Target: L-rhamnose mutarotase, from an Acidimicrobiaceae bacterium, sequence MDYGCLTFRLRAGREEEYKRRHTEVWAELEEALRNEGFKKDAVFIAGRQVVVYLEHPDDVRRGLERIAEMDVSKRWSEYFSDLMLEEPVEAELVWRLT
Binder: the starting nanobody, sequence QVQLQESGGGLVQPGGSLRLSCAASGFDFKYYRNGWFRQAPGKEREFVAASNMLYGSTNYADSVKGRFTISTDNAKNTVYLQMNSLNSGDTAVYYCAAGPYLLFRSTPPSDFKYWGQGTQVTVSS

Structure prediction before any mutation:
Amino acid sequence: MDYGCLTFRLRAGREEEYKRRHTEVWAELEEALRNEGFKKDAVFIAGRQVVVYLEHPDDVRRGLERIAEMDVSKRWSEYFSDLMLEEPVEAELVWRLT
Amino acid sequence: QVQLQESGGGLVQPGGSLRLSCAASGFDFKYYRNGWFRQAPGKEREFVAASNMLYGSTNYADSVKGRFTISTDNAKNTVYLQMNSLNSGDTAVYYCAAGPYLLFRSTPPSDFKYWGQGTQVTVSS
């Protein structure tokens, strides 16, 4: 199992709208993530900081790259871009309980 | 068919300026991180500048900050590199590149999927 974490900041005042849009995650996007083989995809927010936690049986980064080439992923990214202060960056895994 | 085509290279005197262009076909730059790399003779290809049109972010190598400016024209599907105050250390083949969003702040060449053929910039002195 490979583990991944993305992080980014929201524009000021966009926190509630960010949460609201996630009550309606597109079924096409969910299907794309499952078909790619992601076992976990969880989105956390603390103030303006967003953290996305991911699990993939093989390679999280390569799985995300394949997803990013899909039309649904591009539409989803554009849909959220007005809320985001910065592009997502990959966080480094530094410890894990086994 | 995805293609990136650089233009605007040439011979310039020290202190001069050049503007490089990179036109994309077969995909929309808007959805990709776009950037410039360069390779001098006998050296490894190195990062110069990158932008992301969707988020409005830019990054520059320390060696070019304040002298080079990356910009984009979404309507023309084109990325530019304005290069001012050129010196002999800027002599290289300049490559346009594009890759997925999910990258570290400083992006290695391996994270870029699409590449142009390169354009030569020569600063004579």
């Amino acid at each position: 199992m490979d583990y991944g974490c993305l992080t980014f900041r929201l524009r000021a005042g966009r926190e509630e709208e960010y949460k609201r849009r996630h009550t309606e995650v597109w079924a096409e996007l969910e299907e794309a993530l499952r078909n790619e083989g992601f076992k976990k995809d969880a989105v956390f927010i603390a103030g303006r900081q967003v953290v996305v936690y991911l699990e993939h049986p093989d390679d999280v980064r390569r799985g995300l790259e394949r997803i990013a080439e899909m039309d649904v992923s591009k539409r989803w990214s554009e849909y959220f871009s007005d809320l985001m202060l910065e592009e997502p960056v990959e966080a480094e895994l530094v410890w894990r309980l086994t | 068919q995805v293609q990136l085509q650089e233009s605007g290279g040439g011979l310039v005197q020290p202190g001069g300026s050049l503007r490089l262009s990179c036109a994309a076909s077969g995909f929309d730059f808007k959805y990709y991180r776009n950037g410039w790399f360069r390779q001098a003779p006998g050296k490894e290809r190195e990062f110069v500048a990158a932008s992301n049109m969707l988020y409005g972010s830019t990054n520059y190598a320390d060696s070019v900050k304040g002298r080079f400016t990356i910009s984009t024209d979404n309507a023309k599907n084109t990325v530019y590199l304005q290069m001012n105050s050129l010196n002999s250390g800027d002599t290289a083949v300049y490559y346009c590149a594009a890759g997925p969003y999910l990258l570290f702040r400083s992006t290695p060449p391996s994270d870029f999927k699409y590449w142009g053929q390169g354009t030569q910039v020569t600063v004579s002195s």
Everything that follows, structures and binding effects alike, is a computational prediction, and none of it has been measured at the bench.

## Trial 1: Leu54 to Asn, Tyr55 to Ser

Residues are numbered straight along each chain. We begin in the nanobody's second binding loop, CDR2, with two neighbouring mutations. Leu54 packs on the target's Ser77, Glu78 and Ser81, all on one helix. Tyr55 packs on Ser81 and on Met84, Glu87 and Pro88 in the loop beyond. Both replacements are smaller and polar.

By the model, this version is far less likely to bind, and the starting design stays as the working design. Neither new residue can be placed confidently against the target. The likely reason is lost bulk: Asn and Ser offer much less surface for packing. With both changed at once, we can't say which matters more.

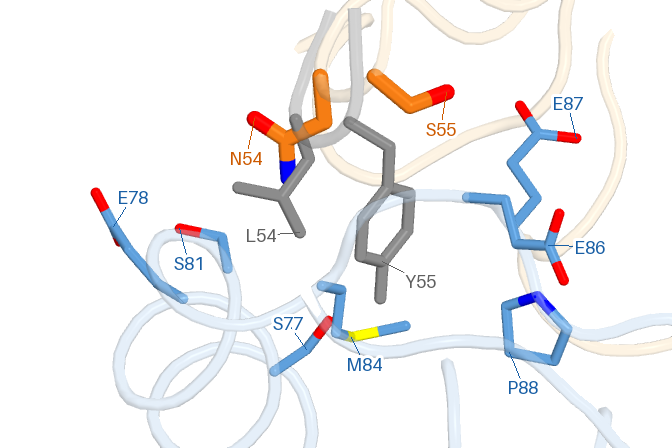
Leu54 to Asn and Tyr55 to Ser, old side chains in gray and new ones in orange, with target residues including Ser77, Glu78, Ser81, Met84, Glu87 and Pro88 in blue. Dashes in these pictures mark polar contacts in a single prediction; the discussion ignores those that don't recur across predictions.

## Trial 2: Pro100 to Ser, Tyr101 to Arg

Now to the third loop, CDR3. Pro100 packs on the target's Glu65, while Tyr101 does little more than graze Ser77. The mutations put a small polar residue at 100 and a long, positively charged one at 101.

This pair is more likely to bind, by the model, so both mutations enter the working design. Ser100 has no lasting contact of its own. Arg101 has many: its side chain hydrogen bonds to the backbone of Ala68 and Ser73 and to the side chains of Ser73 and Ser77, and it packs on Ala68, Lys74 and Ser77. A long side chain rich in polar groups probably suits this polar stretch of the target, though the trial doesn't separate the two mutations.

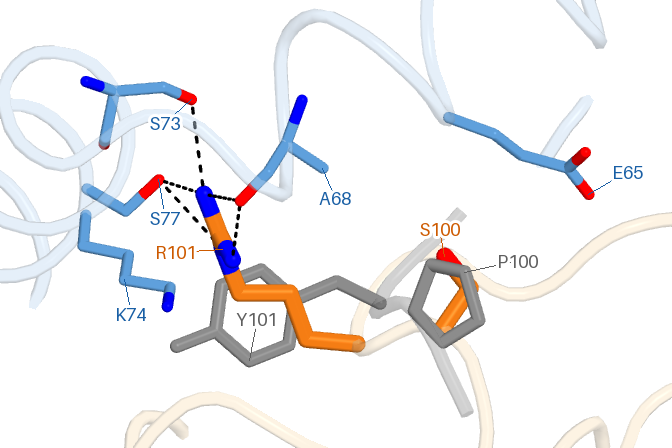
Pro100 to Ser and Tyr101 to Arg, drawn with target residues Glu65, Ala68, Ser73, Lys74 and Ser77.

## Trial 3: Lys30 to Tyr, Arg101 to Tyr

Here two positive charges are exchanged for aromatic rings. Lys30, in the first loop, CDR1, forms a salt bridge with the target's Glu78. Arg101 is the residue we have just met, with its hydrogen bonds around Ala68, Ser73 and Ser77.

The result is far less likely to bind, by the model, and the working design is unchanged. Neither tyrosine settles into a dependable position against the target. Tyr carries no positive charge, so it can't replace the salt bridge to Glu78, which may be part of the trouble. How the blame divides between the two positions remains open.

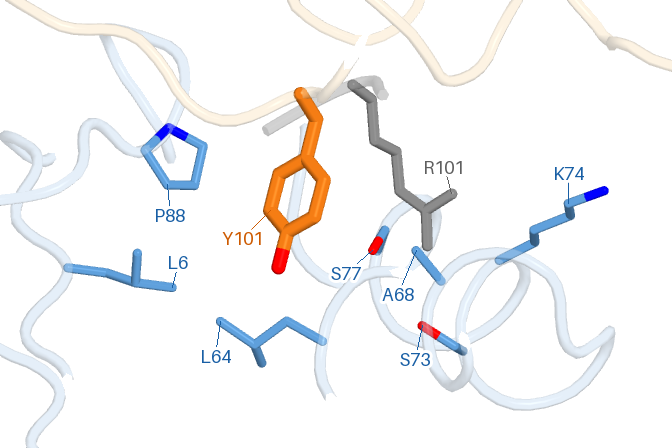
Arg101 to Tyr, with target residues including Ala68, Ser73, Lys74 and Ser77.

## Trial 4: Pro108 to Lys

A single mutation, further along CDR3. Pro108 has no lasting contact with the target. Would you expect a change here to matter?

By the model it does: the design is more likely to bind, and Lys108 is carried forward. Yet Lys108 doesn't make a lasting contact either. Instead, the predicted pose shifts. The binder's Tyr55 gains a hydrogen bond to Ser77, Ser100 now packs on Glu65, and Phe104 packs on Leu6. In exchange, Leu54 and Tyr55 give up their packing on Ser81, and Tyr55 its packing on Pro88. The benefit appears to be indirect, and the contacts don't tell us how the lysine brings it about.

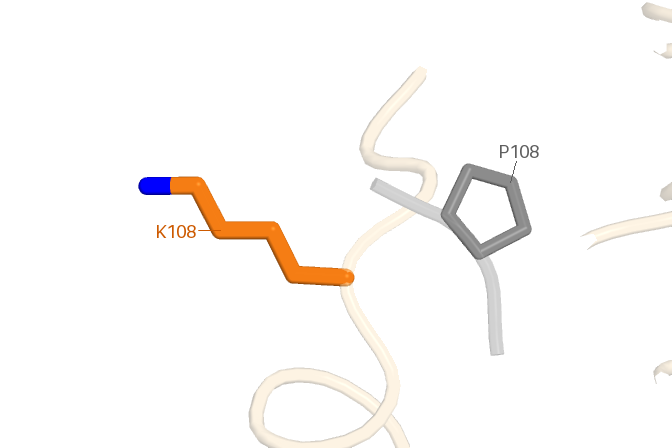
Pro108 to Lys, a position with no target residue close enough to be drawn.

## Trial 5: Ser100 to Asp, Leu102 to Phe

Both mutations sit in CDR3. In the working design Ser100 packs on the target's Glu65, and Leu102 packs on Leu64 and Ala68. The newcomers are a negative charge at 100 and a larger, aromatic side chain at 102.

This version is less likely to bind, by the model, and is set aside. Asp100 packs on Glu65 and Ala68, but its charge lies close to both Glu65 and Glu69. Phe102 keeps Ala68 and loses Leu64. Repulsion between like charges is a reasonable suspect, although the phenylalanine could share the responsibility.

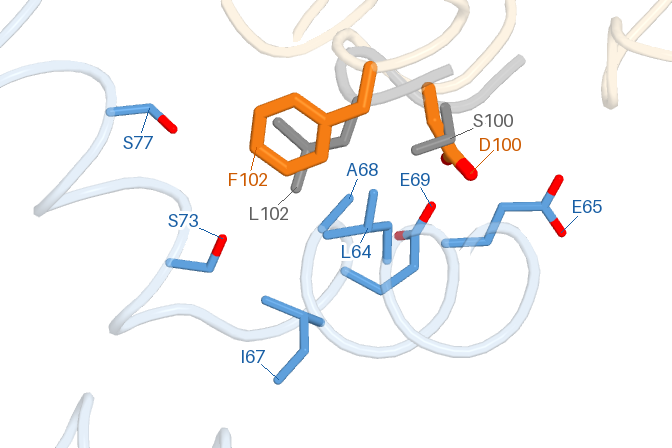
Leu102 to Phe and Ser100 to Asp, with target residues including Leu64, Glu65, Ala68 and Glu69.

## Trial 6: Tyr55 to Arg, Ser106 to Phe

Back to Tyr55 in CDR2, which now hydrogen bonds to the target's Ser77 and packs on Met84 and Glu87. Its partner in this trial, Ser106 in CDR3, only brushes Arg61. Arginine goes in at 55, phenylalanine at 106.

The model makes the pair far less likely to bind, so the working design stands. That may surprise you, because Arg55 forms a salt bridge with Glu87 and packs on Ser81, Met84 and Glu87, while Phe106 packs on Glu90. But the binder's Arg33 loses its own salt bridge with Glu87. Perhaps the new arginine simply competes for an acid that is already engaged.

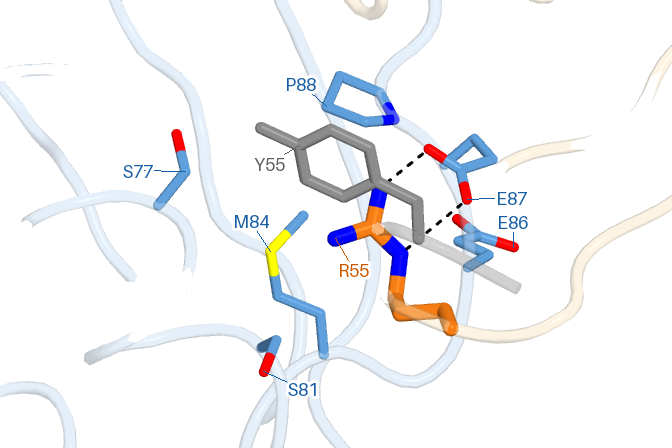
Tyr55 to Arg, with target residues including Ser77, Ser81, Met84, Glu87 and Pro88.

## Trial 7: Arg101 to Phe, Arg105 to Glu

Two CDR3 arginines change together. Arg101 has its network of hydrogen bonds around Ala68, Ser73 and Ser77. Arg105 hydrogen bonds to Glu87 through its own backbone, while its side chain hydrogen bonds to the backbone of Glu87 and Pro88 and packs on Glu87 and Val89.

Far less likely to bind, says the model, and neither mutation is kept. Phe101 still packs on Ala68, Lys74 and Ser77, but the hydrogen bonds are gone. Glu105 keeps the backbone hydrogen bond and the packing on Val89, and loses the rest. Phe can't supply the missing polar contacts, and Glu brings a negative charge towards Glu87; either could be costly.

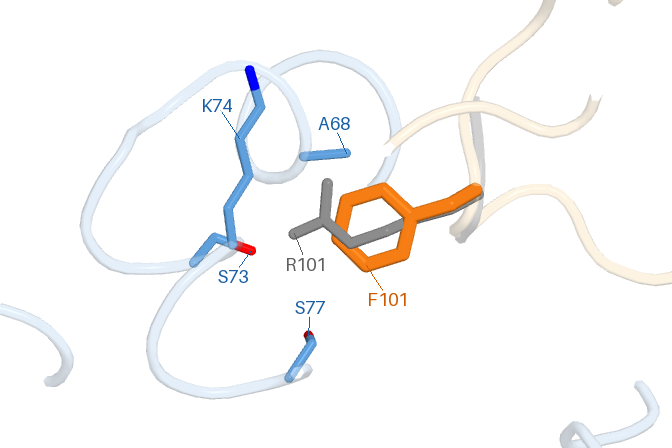
Arg101 to Phe, with target residues Ala68, Ser73, Lys74 and Ser77.

## Trial 8: Leu102 to Ile, Arg105 to Lys

These are gentler swaps at two positions we know. Leu102, packed on Leu64 and Ala68, becomes another greasy residue of similar size. Arg105, with its contacts to Glu87, Pro88 and Val89, becomes another positively charged one.

The model sees almost no difference: the new version is about as likely to bind, and the working design is retained. Ile102 packs on Leu64 and Glu65 instead. Lys105 makes only slight contact with Glu87, and elsewhere Arg33 loses its salt bridge with that same acid. Keeping the general character of both side chains may be what limits the damage, even though several contacts disappear.

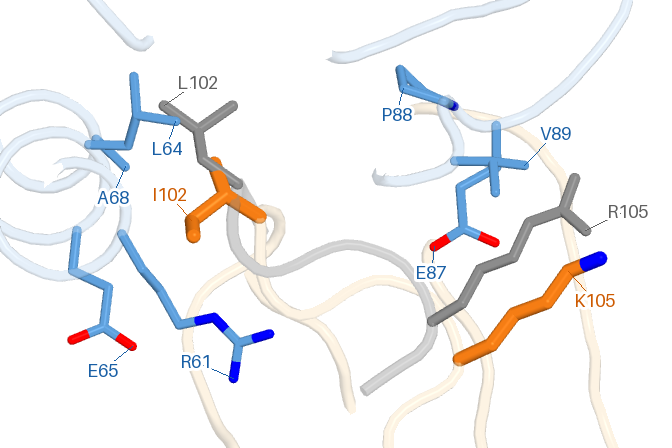
Leu102 to Ile and Arg105 to Lys, with target residues including Leu64, Glu65, Ala68, Glu87, Pro88 and Val89.

## Trial 9: Tyr32 to Arg, Arg101 to Phe

Tyr32, in CDR1, hydrogen bonds to the target's Glu69 and packs on it. The first mutation offers that acid a positive charge. The second repeats Arg101 to Phe, this time with Arg105 left alone.

By the model, the combination is far less likely to bind, and it goes no further. Arg32 does form the salt bridge with Glu69 that we might hope for. Phe101 again packs on Ala68, Lys74 and Ser77 without any hydrogen bonds. The gain in charge pairing at 32 evidently doesn't make up for what is lost, and missing polar contacts at 101 are a plausible part of that.

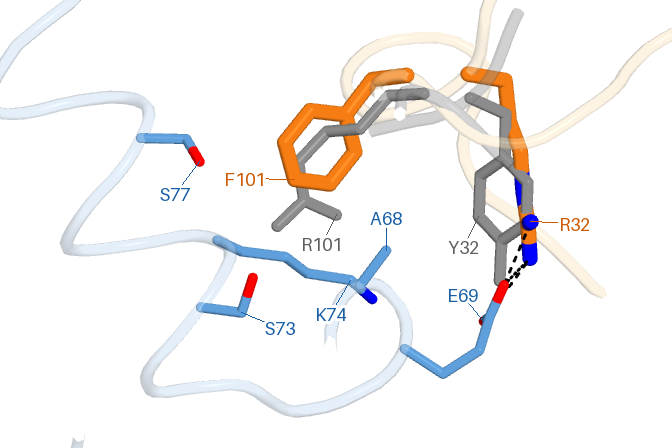
Arg101 to Phe and Tyr32 to Arg, with target residues Ala68, Glu69, Ser73, Lys74 and Ser77.

## Trial 10: Tyr31 to Ser, Tyr32 to Arg

Arg32 returns with a different companion. Tyr31 packs on the target's Lys74 and Glu78 and hydrogen bonds to Glu78; serine will take its place. Tyr32 has its hydrogen bond and packing on Glu69.

Once more the model's answer is far less likely to bind, and the working design holds. Arg32 pairs with Glu69 as before, but Ser31 finds no lasting contact, and neighbouring Lys30 loses its salt bridge with Glu78. Serine is probably too small to do the work of a tyrosine here. Still, both positions changed, so the loss can't be pinned on either.

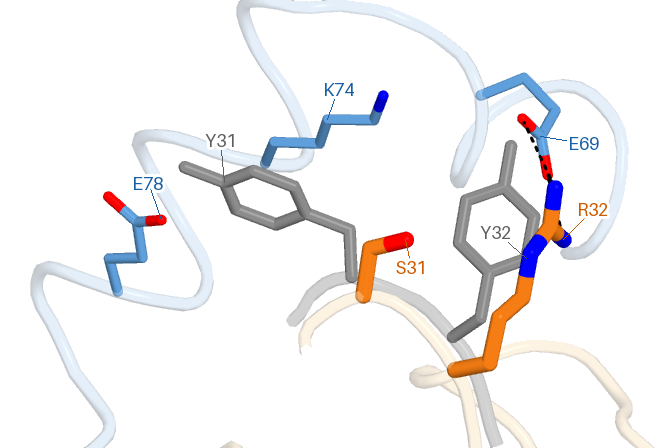
Tyr31 to Ser and Tyr32 to Arg, with target residues Glu69, Lys74 and Glu78.

## Trial 11: Lys30 to Tyr

This mutation appeared earlier beside a change at Arg101. Now it stands alone, and Lys30's salt bridge with Glu78 is the contact at stake.

The design is less likely to bind, by the model, though the drop is milder than for the earlier pair. Lys30 stays. Tyr30 hardly meets Glu78, Tyr31 no longer packs on that acid, and Arg33 loses its salt bridge with Glu87, while Arg105 gains one there. The simplest reading is that an acid on the target prefers a positive charge opposite it.

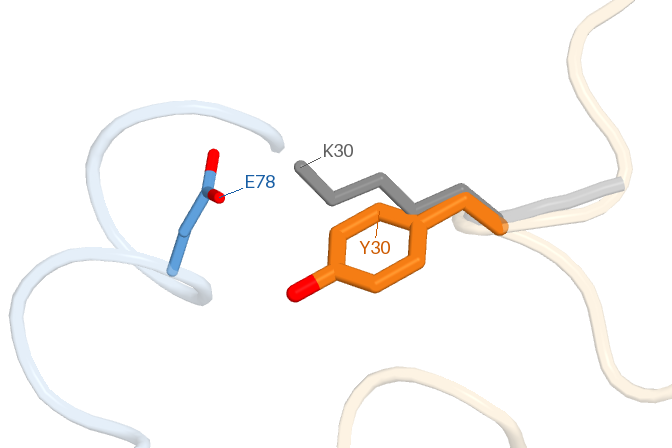
Lys30 to Tyr, with target residue Glu78.

## Trial 12: Ser100 to Asn

Another single mutation, at a position that has already been proline, serine and aspartate. Ser100 packs on the target's Glu65, and asparagine is somewhat larger but still uncharged.

The model rates it far less likely to bind, and serine remains. Asn100 continues to pack on Glu65. The one recorded loss is the hydrogen bond between the binder's Tyr55 and Ser77, some distance along the interface. Extra size may fit poorly here, but the contacts don't really account for so large a fall.

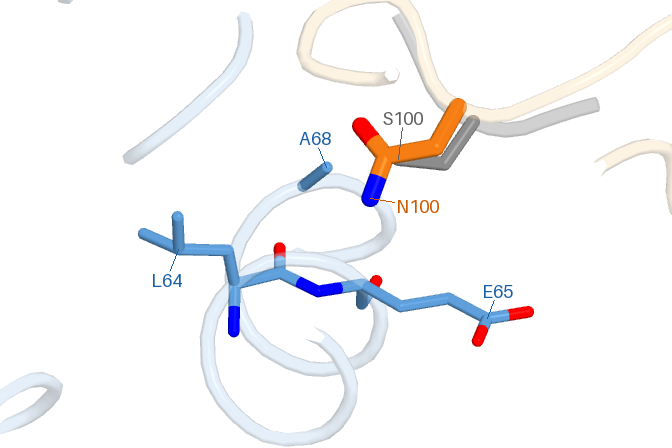
Ser100 to Asn, with target residues Leu64, Glu65 and Ala68.

## Trial 13: Tyr32 to Phe

This is as clean a test as we could ask for. Phenylalanine keeps tyrosine's ring and removes only the hydroxyl group. Tyr32 uses its side chain both to hydrogen bond to Glu69 and to pack on it.

By the model, the design becomes far less likely to bind, so Tyr32 is kept. Phe32 has no lasting contact with the target at all. Arg105 and Lys113 gain salt bridges, with Glu87 and Glu69, but these don't rescue it. The ring alone seems not to be enough beside a charged residue; the polar hydroxyl probably matters.

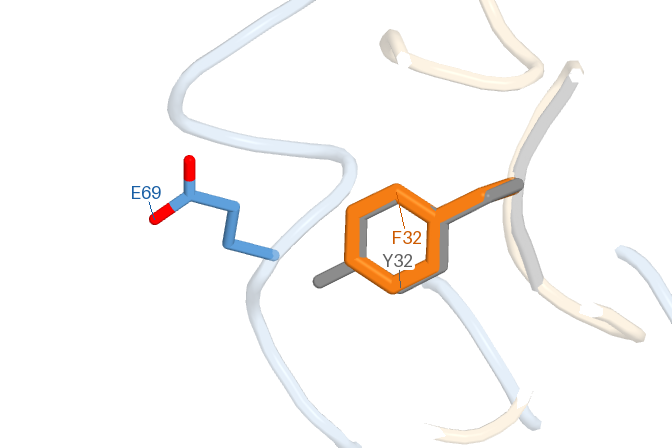
Tyr32 to Phe, with target residue Glu69.

## Trial 14: Leu54 to Tyr, Arg105 to Asn

Leu54 now packs on the target's Ser77 and Glu78, and gives way to a bulky aromatic residue. Arg105, with its several contacts to Glu87, Pro88 and Val89, gives way to a shorter, uncharged one.

This pair is far less likely to bind, by the model, and is dropped. Neither Tyr54 nor Asn105 has a position we can trust. Asn lacks both the length and the charge of Arg, which may weaken the contact with Glu87, but the extra size at 54 is an equally open question.

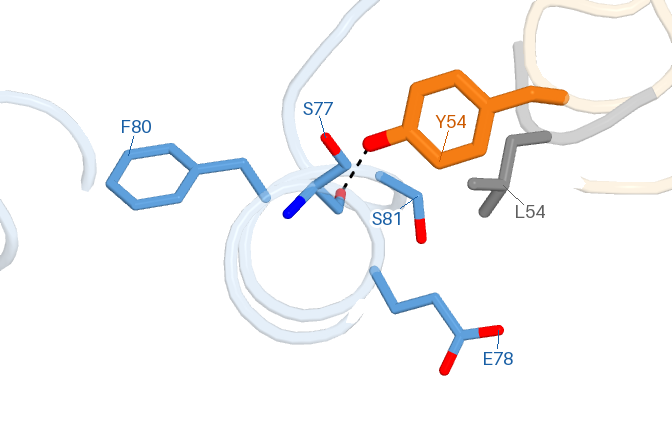
Leu54 to Tyr, with target residues Ser77, Glu78, Phe80 and Ser81.

## Trial 15: Arg101 to Gln

At last Arg101 changes by itself. Glutamine is still polar, but it is shorter and has no charge. At stake are the hydrogen bonds to Ala68, Ser73 and Ser77, and the packing on Ala68, Lys74 and Ser77.

The prediction is a large fall: far less likely to bind, by the model. Arg101 stays in the working design. Gln101 merely skims Ser77, and the rest of the network vanishes. Polarity alone doesn't suffice, it seems, and the shorter reach of glutamine is a likely reason.

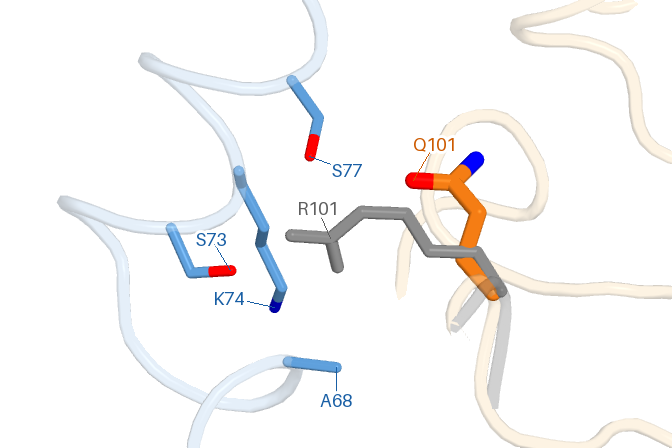
Arg101 to Gln, with target residues Ala68, Ser73, Lys74 and Ser77.

## Trial 16: Tyr32 to Lys, Met53 to Asp

Tyr32 meets a second positively charged replacement, lysine. Alongside it, Met53 in CDR2, which has no lasting contact with the target, becomes aspartate.

The model again finds the result far less likely to bind, and both mutations are discarded. Lys32 forms a salt bridge with Glu69, while Asp53 touches nothing steadily. As with arginine, charge pairing at 32 comes without tyrosine's packing on Glu69, and that may be what is missed. Asp53 could contribute too, in a way the contacts don't show.

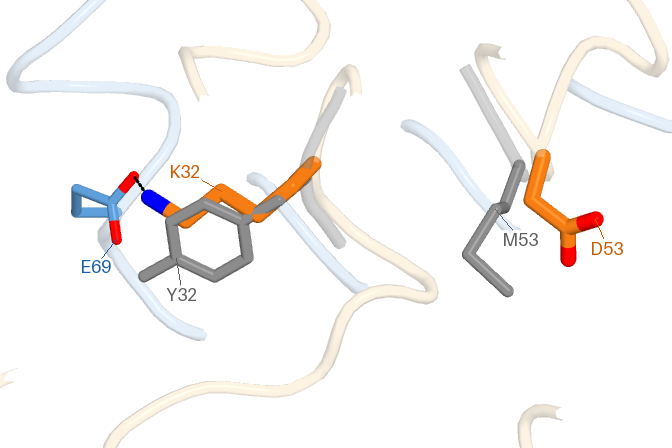
Tyr32 to Lys and Met53 to Asp, with target residue Glu69.

## Trial 17: Leu54 to Thr, Arg105 to Trp

The same two positions as in trial 14, with different replacements. Leu54, packed on Ser77 and Glu78, becomes the smaller, more polar threonine. Arg105, with its contacts to Glu87, Pro88 and Val89, becomes the large aromatic tryptophan.

Far less likely to bind, by the model, and the working design continues as it was. Neither new side chain can be located with confidence. Tryptophan has no positive charge to offer Glu87, which is one plausible cost, but the two mutations can't be told apart.

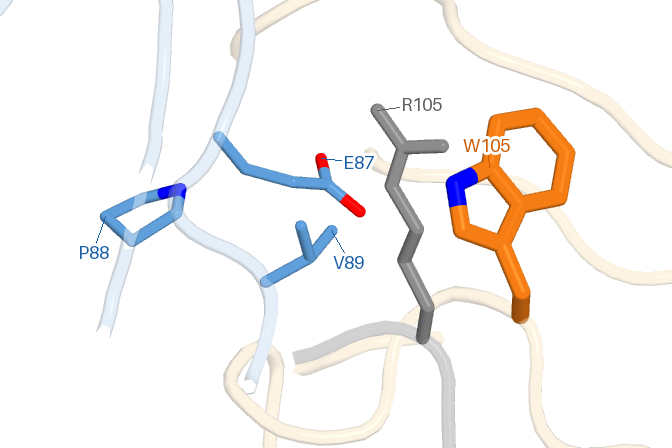
Arg105 to Trp, with target residues Glu87, Pro88 and Val89.

## Trial 18: Tyr31 to Asp, Arg101 to Tyr

Tyr31 packs on Lys74 and Glu78 and hydrogen bonds to Glu78. Aspartate brings a negative charge to that mixed pair. Arg101 to Tyr has been seen once before, beside a change at Lys30.

By the model, this too is far less likely to bind, and nothing is carried forward. Yet the local picture looks respectable. Asp31 forms a salt bridge with Lys74, and Tyr101 keeps its packing along with several hydrogen bonds to Ser73 and Lys74. What goes missing includes Tyr31's contact with Glu78 and Lys30's salt bridge to the same acid. A negative charge near Glu78 is a likely irritant.

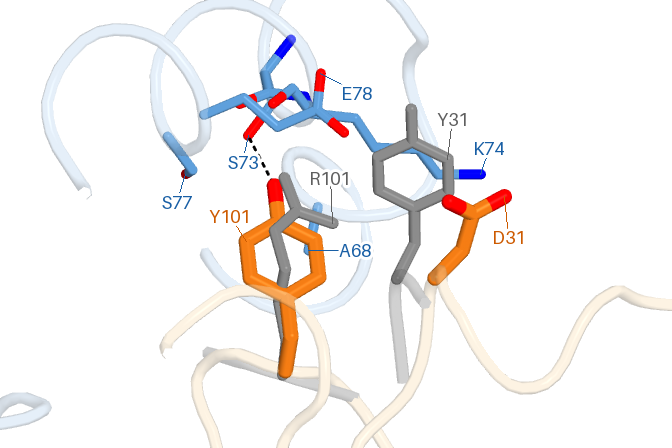
Arg101 to Tyr and Tyr31 to Asp, with target residues Ala68, Ser73, Lys74, Ser77 and Glu78.

## Trial 19: Phe29 to Ser, Phe112 to Tyr

Finally, two phenylalanines that don't lastingly touch the target: Phe29 in CDR1 and Phe112 near the end of CDR3. Each mutation adds a hydroxyl group, and the first also removes a ring.

The pair is more likely to bind, by the model, and both mutations join the working design. Ser29 and Tyr112 remain without lasting target contacts, so the interface offers no direct explanation. Nor can we say which of the two helps.

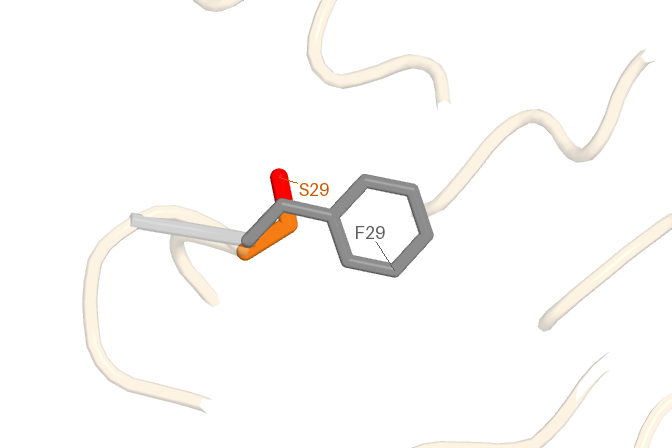
Phe29 to Ser, a position with no target residue close enough to be drawn.

## Where the design ends up

The working design after trial 19 is the overall best, and by the model it is far more likely to bind than the starting nanobody. It carries Ser29, Ser100, Arg101, Lys108 and Tyr112.

Final design: QVQLQESGGGLVQPGGSLRLSCAASGFDSKYYRNGWFRQAPGKEREFVAASNMLYGSTNYADSVKGRFTISTDNAKNTVYLQMNSLNSGDTAVYYCAAGSRLLFRSTKPSDYKYWGQGTQVTVSS

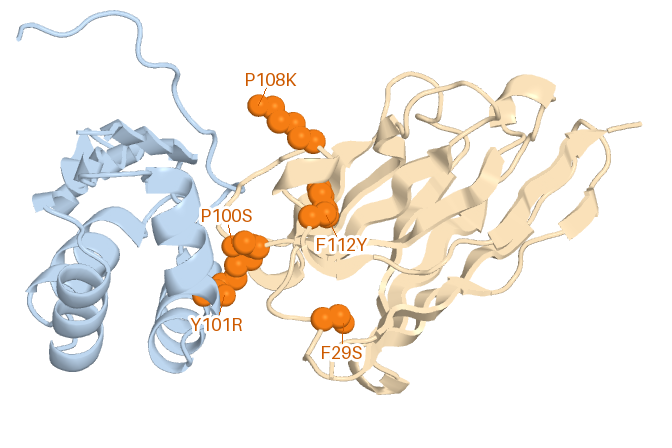
The whole final complex, target in pale blue and binder in pale orange, with the side chains that differ from the start shown as orange spheres.

## What this target wants from a binder

The target presents a helical face dotted with acids and serines, followed by a loop containing Glu87. The predictions favor a binder that answers each part with a specific kind of side chain.

At 101, they favor arginine. Gln alone is far worse, and Phe and Tyr fail in every combination tried. At 32, they favor tyrosine, with both ring and hydroxyl: Phe alone is far worse, and Arg and Lys fail despite their salt bridges with Glu69, though always beside another mutation. At 30, a positive charge facing Glu78 is preferred. At 100, serine does better than Asn, and probably better than Asp.

Other lessons are less certain, because mutations came in pairs. Tyr31 and Tyr55 look worth keeping, as does Leu54, where smaller and larger replacements alike accompany a lost pose. Position 105 seems to want a positive charge near Glu87, since Lys is tolerated there alongside Ile102.

What to avoid, then, is negative charge near the target's glutamates, and the assumption that a new salt bridge pays for a lost tyrosine. And keep an eye on residues outside the contact surface: Lys108, and the pair Ser29 and Tyr112, improve the prediction without touching the target steadily, for reasons the contacts leave open.